# An antibody Fv against a VRR-NUC domain-containing protein

Our target is a bacterial VRR-NUC domain-containing protein: MGIKKQPEYELQKAICRYLDVQYPRAIYLSDTVASVKLKIPQQMRNKAIQKSGVKIPDLLILEPRGAFSGLFIELKVDTPFKKNGELKAGDHLAGQMQTIKDLKQRGYYSCFSWGFEMTRTLIDRYFALADKN

Our starting Fv, with each chain numbered sequentially: VH: DVQLQESGPSLVKPSQTLSLTCSVTGDSVSKRLWSWIRKFPGNRLEYMGYVYPDGSSYYNPSLKSRISITRDTSKNQYYLDLNSVTTEDTATYYCANSNGDYWGQGTLVTVSA VL: DIVLTQSPATLSVTPGNSVSLSCRASQSVQDLLHWYQQKSHESPRLLIKAASIRASGIPSRFSGSGSGTDFTLSINSVETEDFGMYFCQQDVQVPPTFGGGTKLEIK

Co-folded model of the target and the binder:
């Protein structure tokens, strides 16, 4: 029983619970398979309905605020950055960083967020932006 | 327009509790994240804490045992209580929204015997 | 805590010249770094949010750049009303922290 060995899932679940309680009218989408180890046939089916080469963040808050069309958060339990400020190594993280950059150019607010308190604060500040347009 | 205004004493004796009020107009205390920030002599700024929209609070760990930030939604105000002050708590105290768009004018609080 | 180190501590400039102010973070804050101006006897004023986005009403002579750990505030053609203190701030990692400030003064 390795259920307690999914700290990223527990973070994602806690954040979704916070959104449900604090922002009950907010529409969001949370990646339903982010913490699930898929078998190869399931991976192929999942890839067939996703944009190739794009690593969509785990949490999509579909609520426009201020100058932004939404808040797209890549959830981590710990910082994905080294002490010198560079992103840690790996094609997966590099792809996530590129997608975040692409989303920001398209008018979304997007970033990595690690830990519950950082993510809760980020969400609250986003919803505190003026609801213009 | 959103406006914030600090009120409270300008002089507090050591070991007493510093109590300040921030009055908010043009926005709701219950719908935003609201902060207390202080500026020491020598231009050092410190976030003291903030109150979340759900009414819970975050406190800077350096102040954790001494600080309380609360709110009264019916008066549209939020509050700072800082216990057991020393002369090192002498600072200008600001209330502000978390996005930094709106600040009160600041109130200087001197801690002196 | 994330420590923000600003340099230089004091910057003397003749109006009309351009300047750059540095802020360095002890760990990555991505682009979630903000800049404030504070003139004597005034409250802080937000200039730049999220490293590069000018706040409402801020003149175009102010610009910000950087990501990760190294950030720059640039003031193109400094005007007399620009003298004062400048602070960088991160507010996504708790506790939020400010840099020690840069004083911009007339040469």
């Amino acid at each position: 029983m390795g259920i307690k060995k999914q700290p990223e899932y527990e973070l994602q679940k806690a954040i979704c619970r916070y959104l449900d309680v604090q922002y009950p009218r907010a529409i969001y989408l949370s990646d339903t398979v982010a913490s699930v180890k898929l078998k190869i046939p399931q991976q192929m089916r999942n890839k067939a309905i996703q944009k190739s080469g794009v690593k969509i963040p785990d949490l999509l808050i579909l609520e426009p605020r201020g100058a932004f069309s939404g808040l797209f958060i890549e959830l981590k339990v710990d910082t994905p950055f080294k002490k010198n400020g560079e992103l840690k190594a790996g094609d997966h993280l590099a792809g996530q960083m590129q997608t975040i950059k692409d989303l920001k150019q398209r008018g979304y607010y997007s970033c990595f967020s690690w830990g519950f308190e950082m993510t809760r604060t980020l969400i609250d500040r986003y919803f505190a932006l003026a609801d213009k347009n | 327009d959103v406006q914030l205004q600090e009120s409270g004493p300008s002089l507090v004796k050591p070991s007493q509790t510093l109590s300040l009020t921030c009055s908010v107009t043009g926005d709701s205390v219950s719908k935003r994240l609201w902060s207390w920030i202080r500026k020491f002599p020598g231009n050092r700024l410190e976030y003291m804490g903030y109150v979340y929209p759900d009414g819970s609070s975050y406190y800077n760990p350096s102040l954790k045992s001494r600080i309380s930030i609360t709110r009264d939604t019916s008066k549209n105000q939020y509050y700072l209580d800082l216990n057991s002050v020393t002369t090192e708590d002498t600072a200008t105290y600001y209330c502000a929204n978390s996005n930094g768009d709106y600040w009160g004018q600041g109130t200087l609080v001197t801690v002196s015997a | 805590d994330i420590v923000l180190t600003q340099s230089p501590a004091t910057l003397s400039v003749t109006p009309g010249n351009s300047v750059s102010l540095s802020c360095r973070a002890s760990q990555s804050v991505q682009d979630l770094l903000h800049w404030y101006q504070q003139k004597s006897h005034e409250s802080p004023r937000l200039l730049i949010k999220a490293a590069s986005i000018r706040a409402s009403g801020i003149p175009s002579r102010f610009s910000g750049s950087g990501s990760g750990t190294d950030f720059t505030l640039s003031i193109n053609s400094v005007e007399t009303e620009d003298f004062g203190m400048y602070f960088c701030q991160q507010d996504v990692q708790v506790p939020p922290t400010f840099g020690g400030g840069t004083k911009l003064e007339i040469k």

Every structure and outcome here comes from computer prediction, and none has been confirmed by experiment.

## CDR-H2 and the light-chain loops

Round 1 pairs H:Y52Q with L:Q93W, where H: and L: mark the antibody's heavy and light chains and unprefixed residues are the target's. H:Y52, in CDR-H2, hydrogen-bonds to E117 and T121 and rests against R120 and D124, all on one helix. L:Q93, in CDR-L3, lies against W114. At a quick pass, the pair seems to hurt predicted binding badly. No reliable pose emerges, so we cannot say which substitution is responsible.

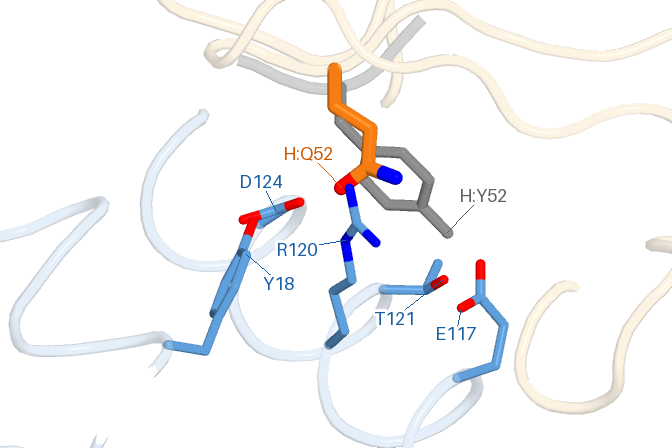
H:Y52Q, laid onto the earlier design's pose, near E117, R120, T121 and D124, with the old side chain gray, the new one orange and target residues blue. Each close-up shows one of several predicted models, with close polar atoms joined by dashes; the text goes by what most predictions agree on, which may be fewer bonds.

Round 2 tries H:Y50L and L:L32R. H:Y50 hydrogen-bonds to T121, and L:L32, in CDR-L1, touches Y109. Once these are in the sequence, affinity is expected to be much lower. The complex is too uncertain to read, though losing a hydroxyl or putting a charge into a greasy patch could each be costly.

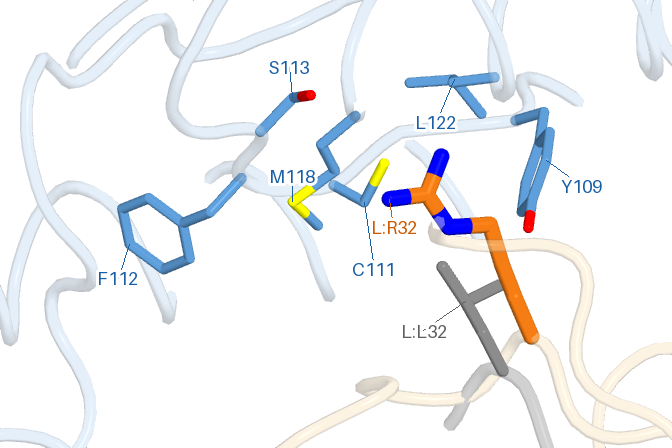
L:L32R with the target's Y109, C111, M118 and L122.

Round 3, still from the starting design, makes L:L32F and L:Q93I, at the residues touching Y109 and W114 respectively. This binder is predicted to bind more avidly, and it becomes the running best. The phenylalanine keeps Y109 and reaches C111, M118 and L122, while the isoleucine keeps W114 and adds M118. Together they probably fill a hydrophobic surface between the target's strands and helix more completely, though we cannot divide the credit.

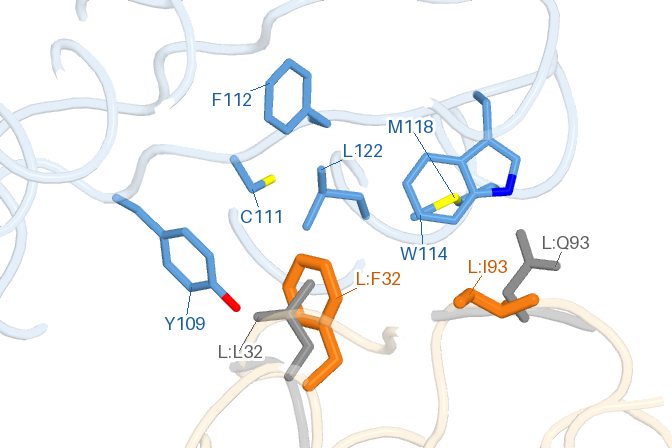
L:L32F and L:Q93I among Y109, C111, W114, M118 and L122.

Round 4, carrying that pair forward, makes L:Q30L. This CDR-L1 glutamine lies against F81 and F112 and hydrogen-bonds to the F112 backbone. Modelled binding trails the running best by a wide margin, with no trustworthy pose. Leucine might suit the aromatic neighbours, but its side chain cannot hydrogen-bond, so the glutamine's amide is probably an anchor.

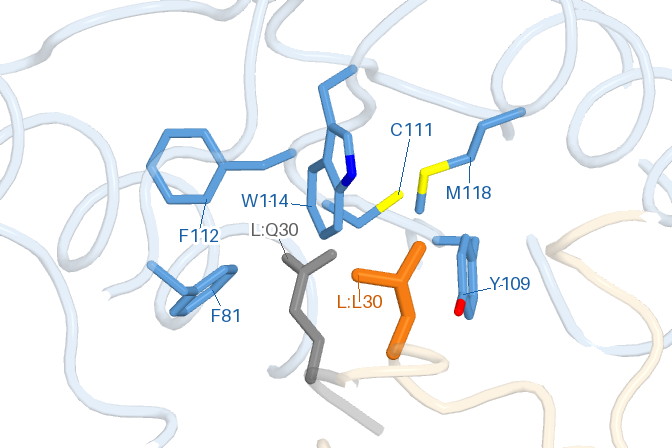
L:Q30L beside F81, F112 and W114.

## Along the target helix and the F81 loop

Round 5 combines H:S56A and H:N99F. The CDR-H2 serine hydrogen-bonds to R120, and the CDR-H3 asparagine just grazes R125, A128 and L129. Once both are introduced, the Fv becomes a much weaker binder in the prediction. It finds no convincing placement, which leaves the lost hydroxyl and the bulky new ring equally under suspicion.

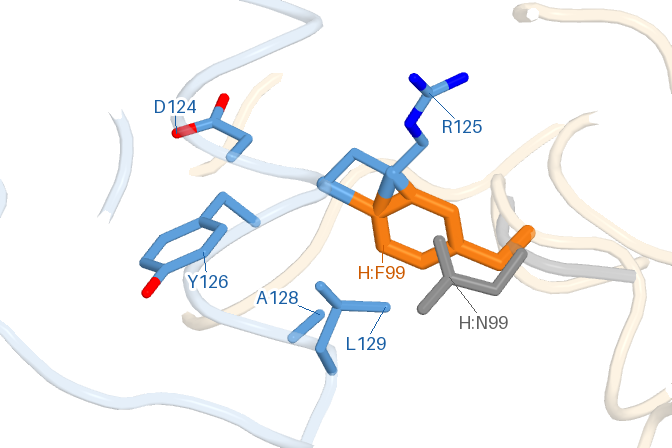
H:N99F near R125, A128 and L129.

Round 6 tests H:Y52E with L:S28Q. The tyrosine bonds to E117 and T121 and leans on R120, while the CDR-L1 serine touches F81 and G85 in a target loop. On a quick look, the pair seems to hurt predicted binding. The glutamate forms a salt bridge with R120 but also sits near the negative D124. The glutamine adds a hydrogen bond to the G85 backbone, and elsewhere H:N99 bonds to the A128 backbone. Repulsion from D124 may outweigh these gains.

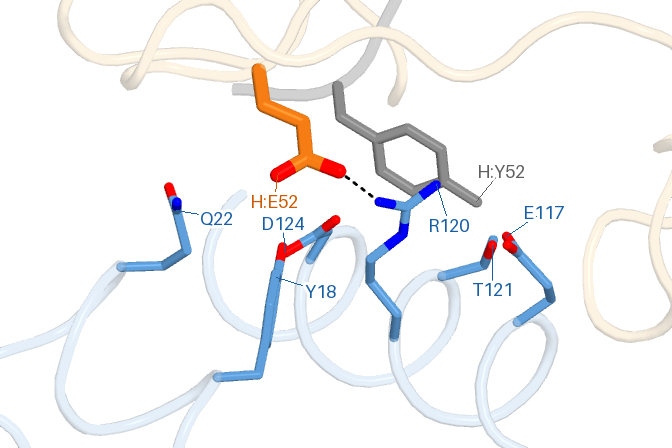
H:Y52E with E117, R120, T121 and D124.

Round 7 makes L:S28T, at that same loop contact, and L:I93V, where the isoleucine covers W114 and M118. With these in the sequence, computed affinity is lower. The threonine trades G85 for W114, and the shorter valine touches only M118. The heavy chain adjusts too, with H:Y50 switching its hydrogen bond from T121 to D124. Losing the packing between position L:93 and W114 is a plausible cause, though it is not isolated here.

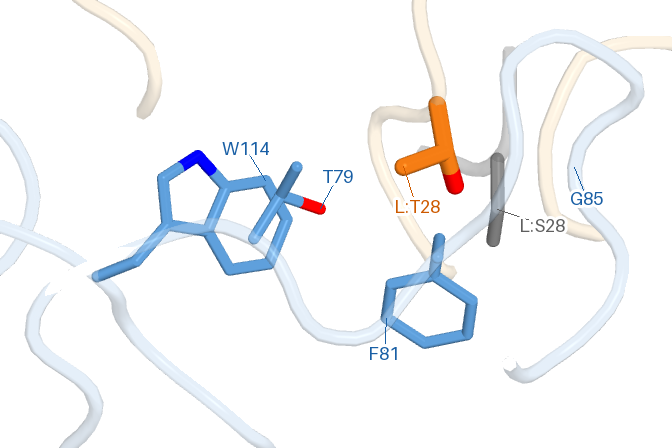
L:S28T near F81, G85 and W114.

Round 8 brings H:Y50L together with H:Y52F. Both tyrosines hydrogen-bond to T121, and H:Y52 also engages E117 and R120. The model says this binder should bind far less avidly than the running best, and it offers no dependable pose. Removing both hydroxyls may leave too greasy a surface facing a polar, charged side of the helix.

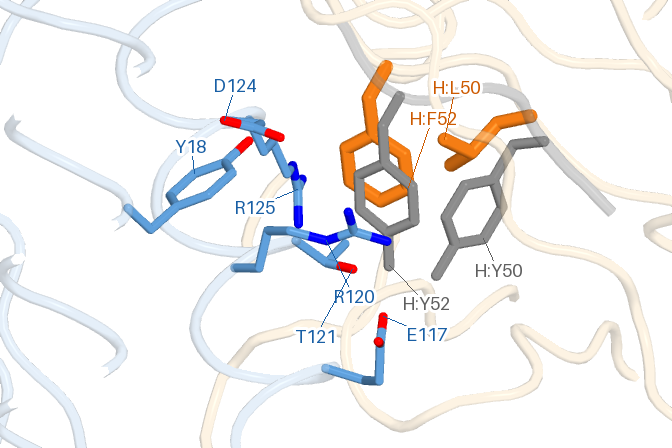
H:Y52F and H:Y50L facing E117, R120, T121 and D124.

Round 9 makes H:Y52R on its own, replacing the tyrosine that contacts E117, T121 and R120. Predicted binding surpasses that of the running best, and we carry the arginine forward. It gives up the hydrogen bonds to E117 and T121 and sits against the like-charged R120, but it forms a salt bridge with D124. Think back to the glutamate, which paired with R120 and crowded D124. The comparison suggests that complementing D124 matters more at this position.

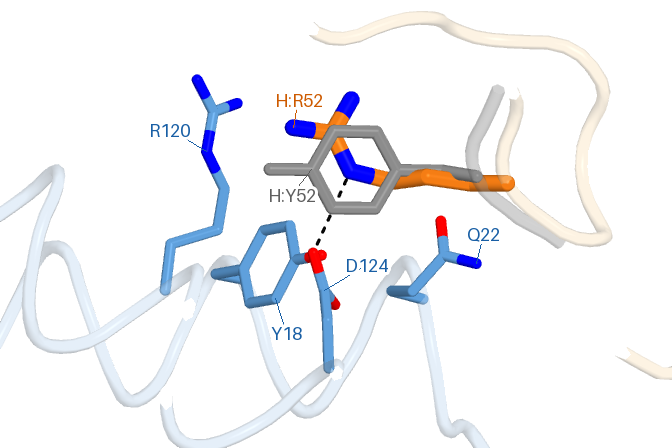
H:Y52R near R120 and D124, with the old binder laid onto the new pose.

## CDR-L3 and the heavy-chain contacts

Round 10 makes L:I93G, removing the side chain that lies on W114 and M118. Once the glycine is introduced, we have a far weaker predicted binder. The position holds no lasting contact with the target, L:F32 loses M118, and L:V92 loses T121. The isoleucine probably supports the surrounding hydrophobic cluster, and glycine may also loosen the loop.

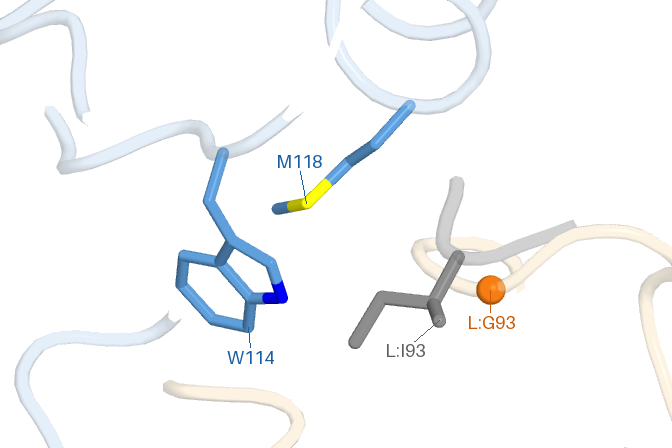
L:I93G opposite W114 and M118.

Round 11 combines H:R52Y with L:I93G, replacing both the arginine paired with D124 and the isoleucine on W114 and M118. A quick pass says this greatly hurts predicted binding. The tyrosine recovers its bonds to E117 and T121, but the glycine again makes no stable contact. L:V92 moves onto W114 at the expense of T121 and L122. Apparently neither adjustment makes up for the missing isoleucine.

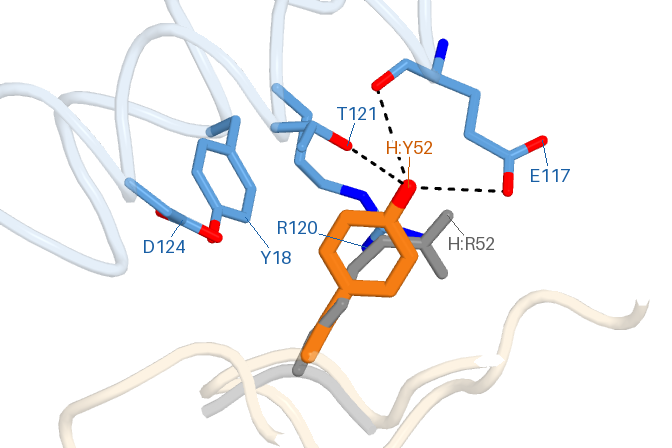
H:R52Y near E117, R120, T121 and D124, with the old binder laid onto the new pose.

Round 12 pairs H:R52Y with L:D91S. The arginine has its salt bridge to D124, and the CDR-L3 aspartate has one to R125. With both substitutions in place, expected affinity is about unchanged, and the running best stays. The tyrosine hydrogen-bonds to E117, R120 and T121. The serine still touches R125, and H:N99 picks up hydrogen bonds to that residue. Since tyrosine ranked below arginine earlier, these new bonds may be compensating, and the L:D91 salt bridge looks replaceable in this setting.

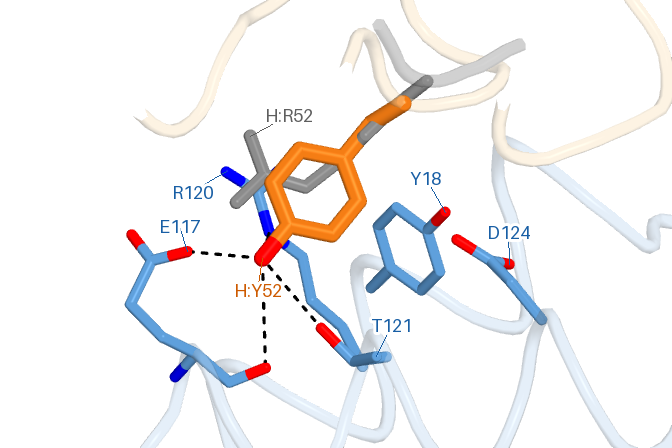
H:R52Y beside E117, R120, T121 and D124, with the old binder laid onto the new pose.

Round 13 tries H:P53Y and L:V92F. The CDR-H2 proline only brushes Q22, while the CDR-L3 valine nestles against T121 and L122. This variant should, by prediction, bind much less avidly than the running best. We get no credible pose to inspect. Phenylalanine may overfill the valine's space, or losing the proline may reshape CDR-H2.

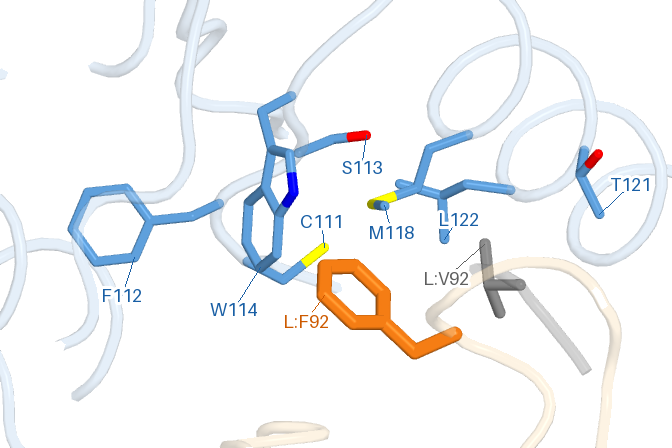
L:V92F among W114, M118, T121 and L122.

## The heavy chain around Q22 and R125

Round 14 makes H:Y50V and H:D54N. By now the tyrosine is only in slight contact with T121, and the CDR-H2 aspartate rests on Q22. Computed binding falls far behind the running best. The asparagine adds a hydrogen bond to Q22, while the valine has no persistent target contact. The contacts do not explain so large a drop. Every variant lacking H:Y50 has fared poorly, which hints at a structural role, but each carries a second substitution.

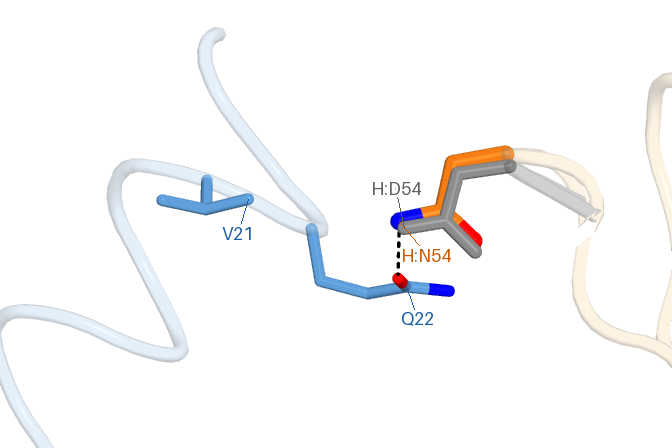
H:D54N next to V21 and Q22.

Round 15 combines H:R52K with H:S98D. The arginine pairs with D124 while pressing against R120, and the CDR-H3 serine hydrogen-bonds to R125 through its own backbone. Once these are introduced, the Fv becomes a tighter predicted binder and the new running best. The lysine keeps the D124 salt bridge, no longer crowds R120, and hydrogen-bonds to Y18 and Q22. The aspartate forms a salt bridge with R125. Some packing is lost elsewhere, including L:F32 on M118, but better charge matching probably outweighs it. Either substitution, or both, could supply the gain.

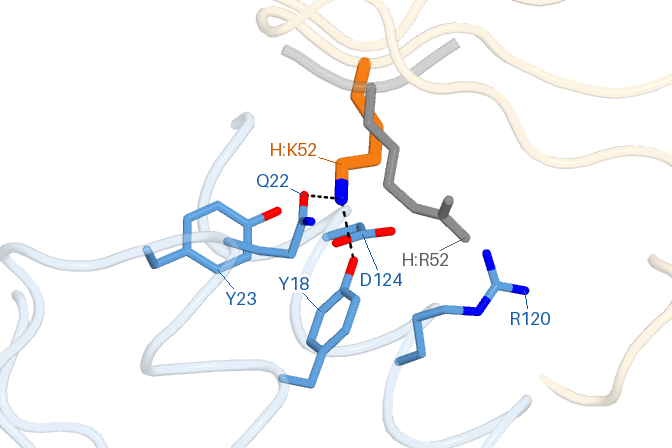
H:R52K with Y18, Q22, R120 and D124.

## The whole interface

That design is the overall best. It differs from the start by H:Y52K, H:S98D, L:L32F and L:Q93I, and it is predicted to bind far better, with a confidently modelled interface.

Here is its sequence: VH: DVQLQESGPSLVKPSQTLSLTCSVTGDSVSKRLWSWIRKFPGNRLEYMGYVKPDGSSYYNPSLKSRISITRDTSKNQYYLDLNSVTTEDTATYYCANDNGDYWGQGTLVTVSA VL: DIVLTQSPATLSVTPGNSVSLSCRASQSVQDFLHWYQQKSHESPRLLIKAASIRASGIPSRFSGSGSGTDFTLSINSVETEDFGMYFCQQDVIVPPTFGGGTKLEIK

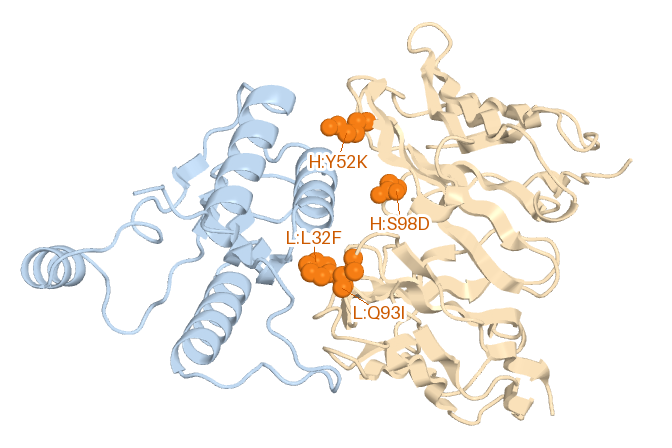
The final complex, with the target pale blue, the binder pale orange and the side chains that differ from the start as orange spheres.

So what does this target want? On the light-chain side, the predictions favor well-fitted hydrophobic side chains over Y109, C111, W114, M118 and L122. That means phenylalanine at L:32 and isoleucine at L:93, with valine retained at L:92. Beside them, they favor glutamine at L:30, whose amide reaches the F112 backbone. L:D31 also pairs with K104, though we never test it.

On the heavy-chain side, the predictions favor matching the helix's charges. A positive side chain at H:52 meets D124, with lysine also reaching Y18 and Q22, and tyrosine stays at H:50. R125 takes polar partners, which in the best design are the aspartates at H:98 and L:91.

The clearest things to avoid are glycine at L:93 and leucine at L:30. With less certainty, because these come from paired substitutions, the predictions also disfavor a negative charge at H:52, aliphatic replacements for H:Y50, arginine at L:32, and large aromatic rings at L:92, L:93, H:53 or H:99.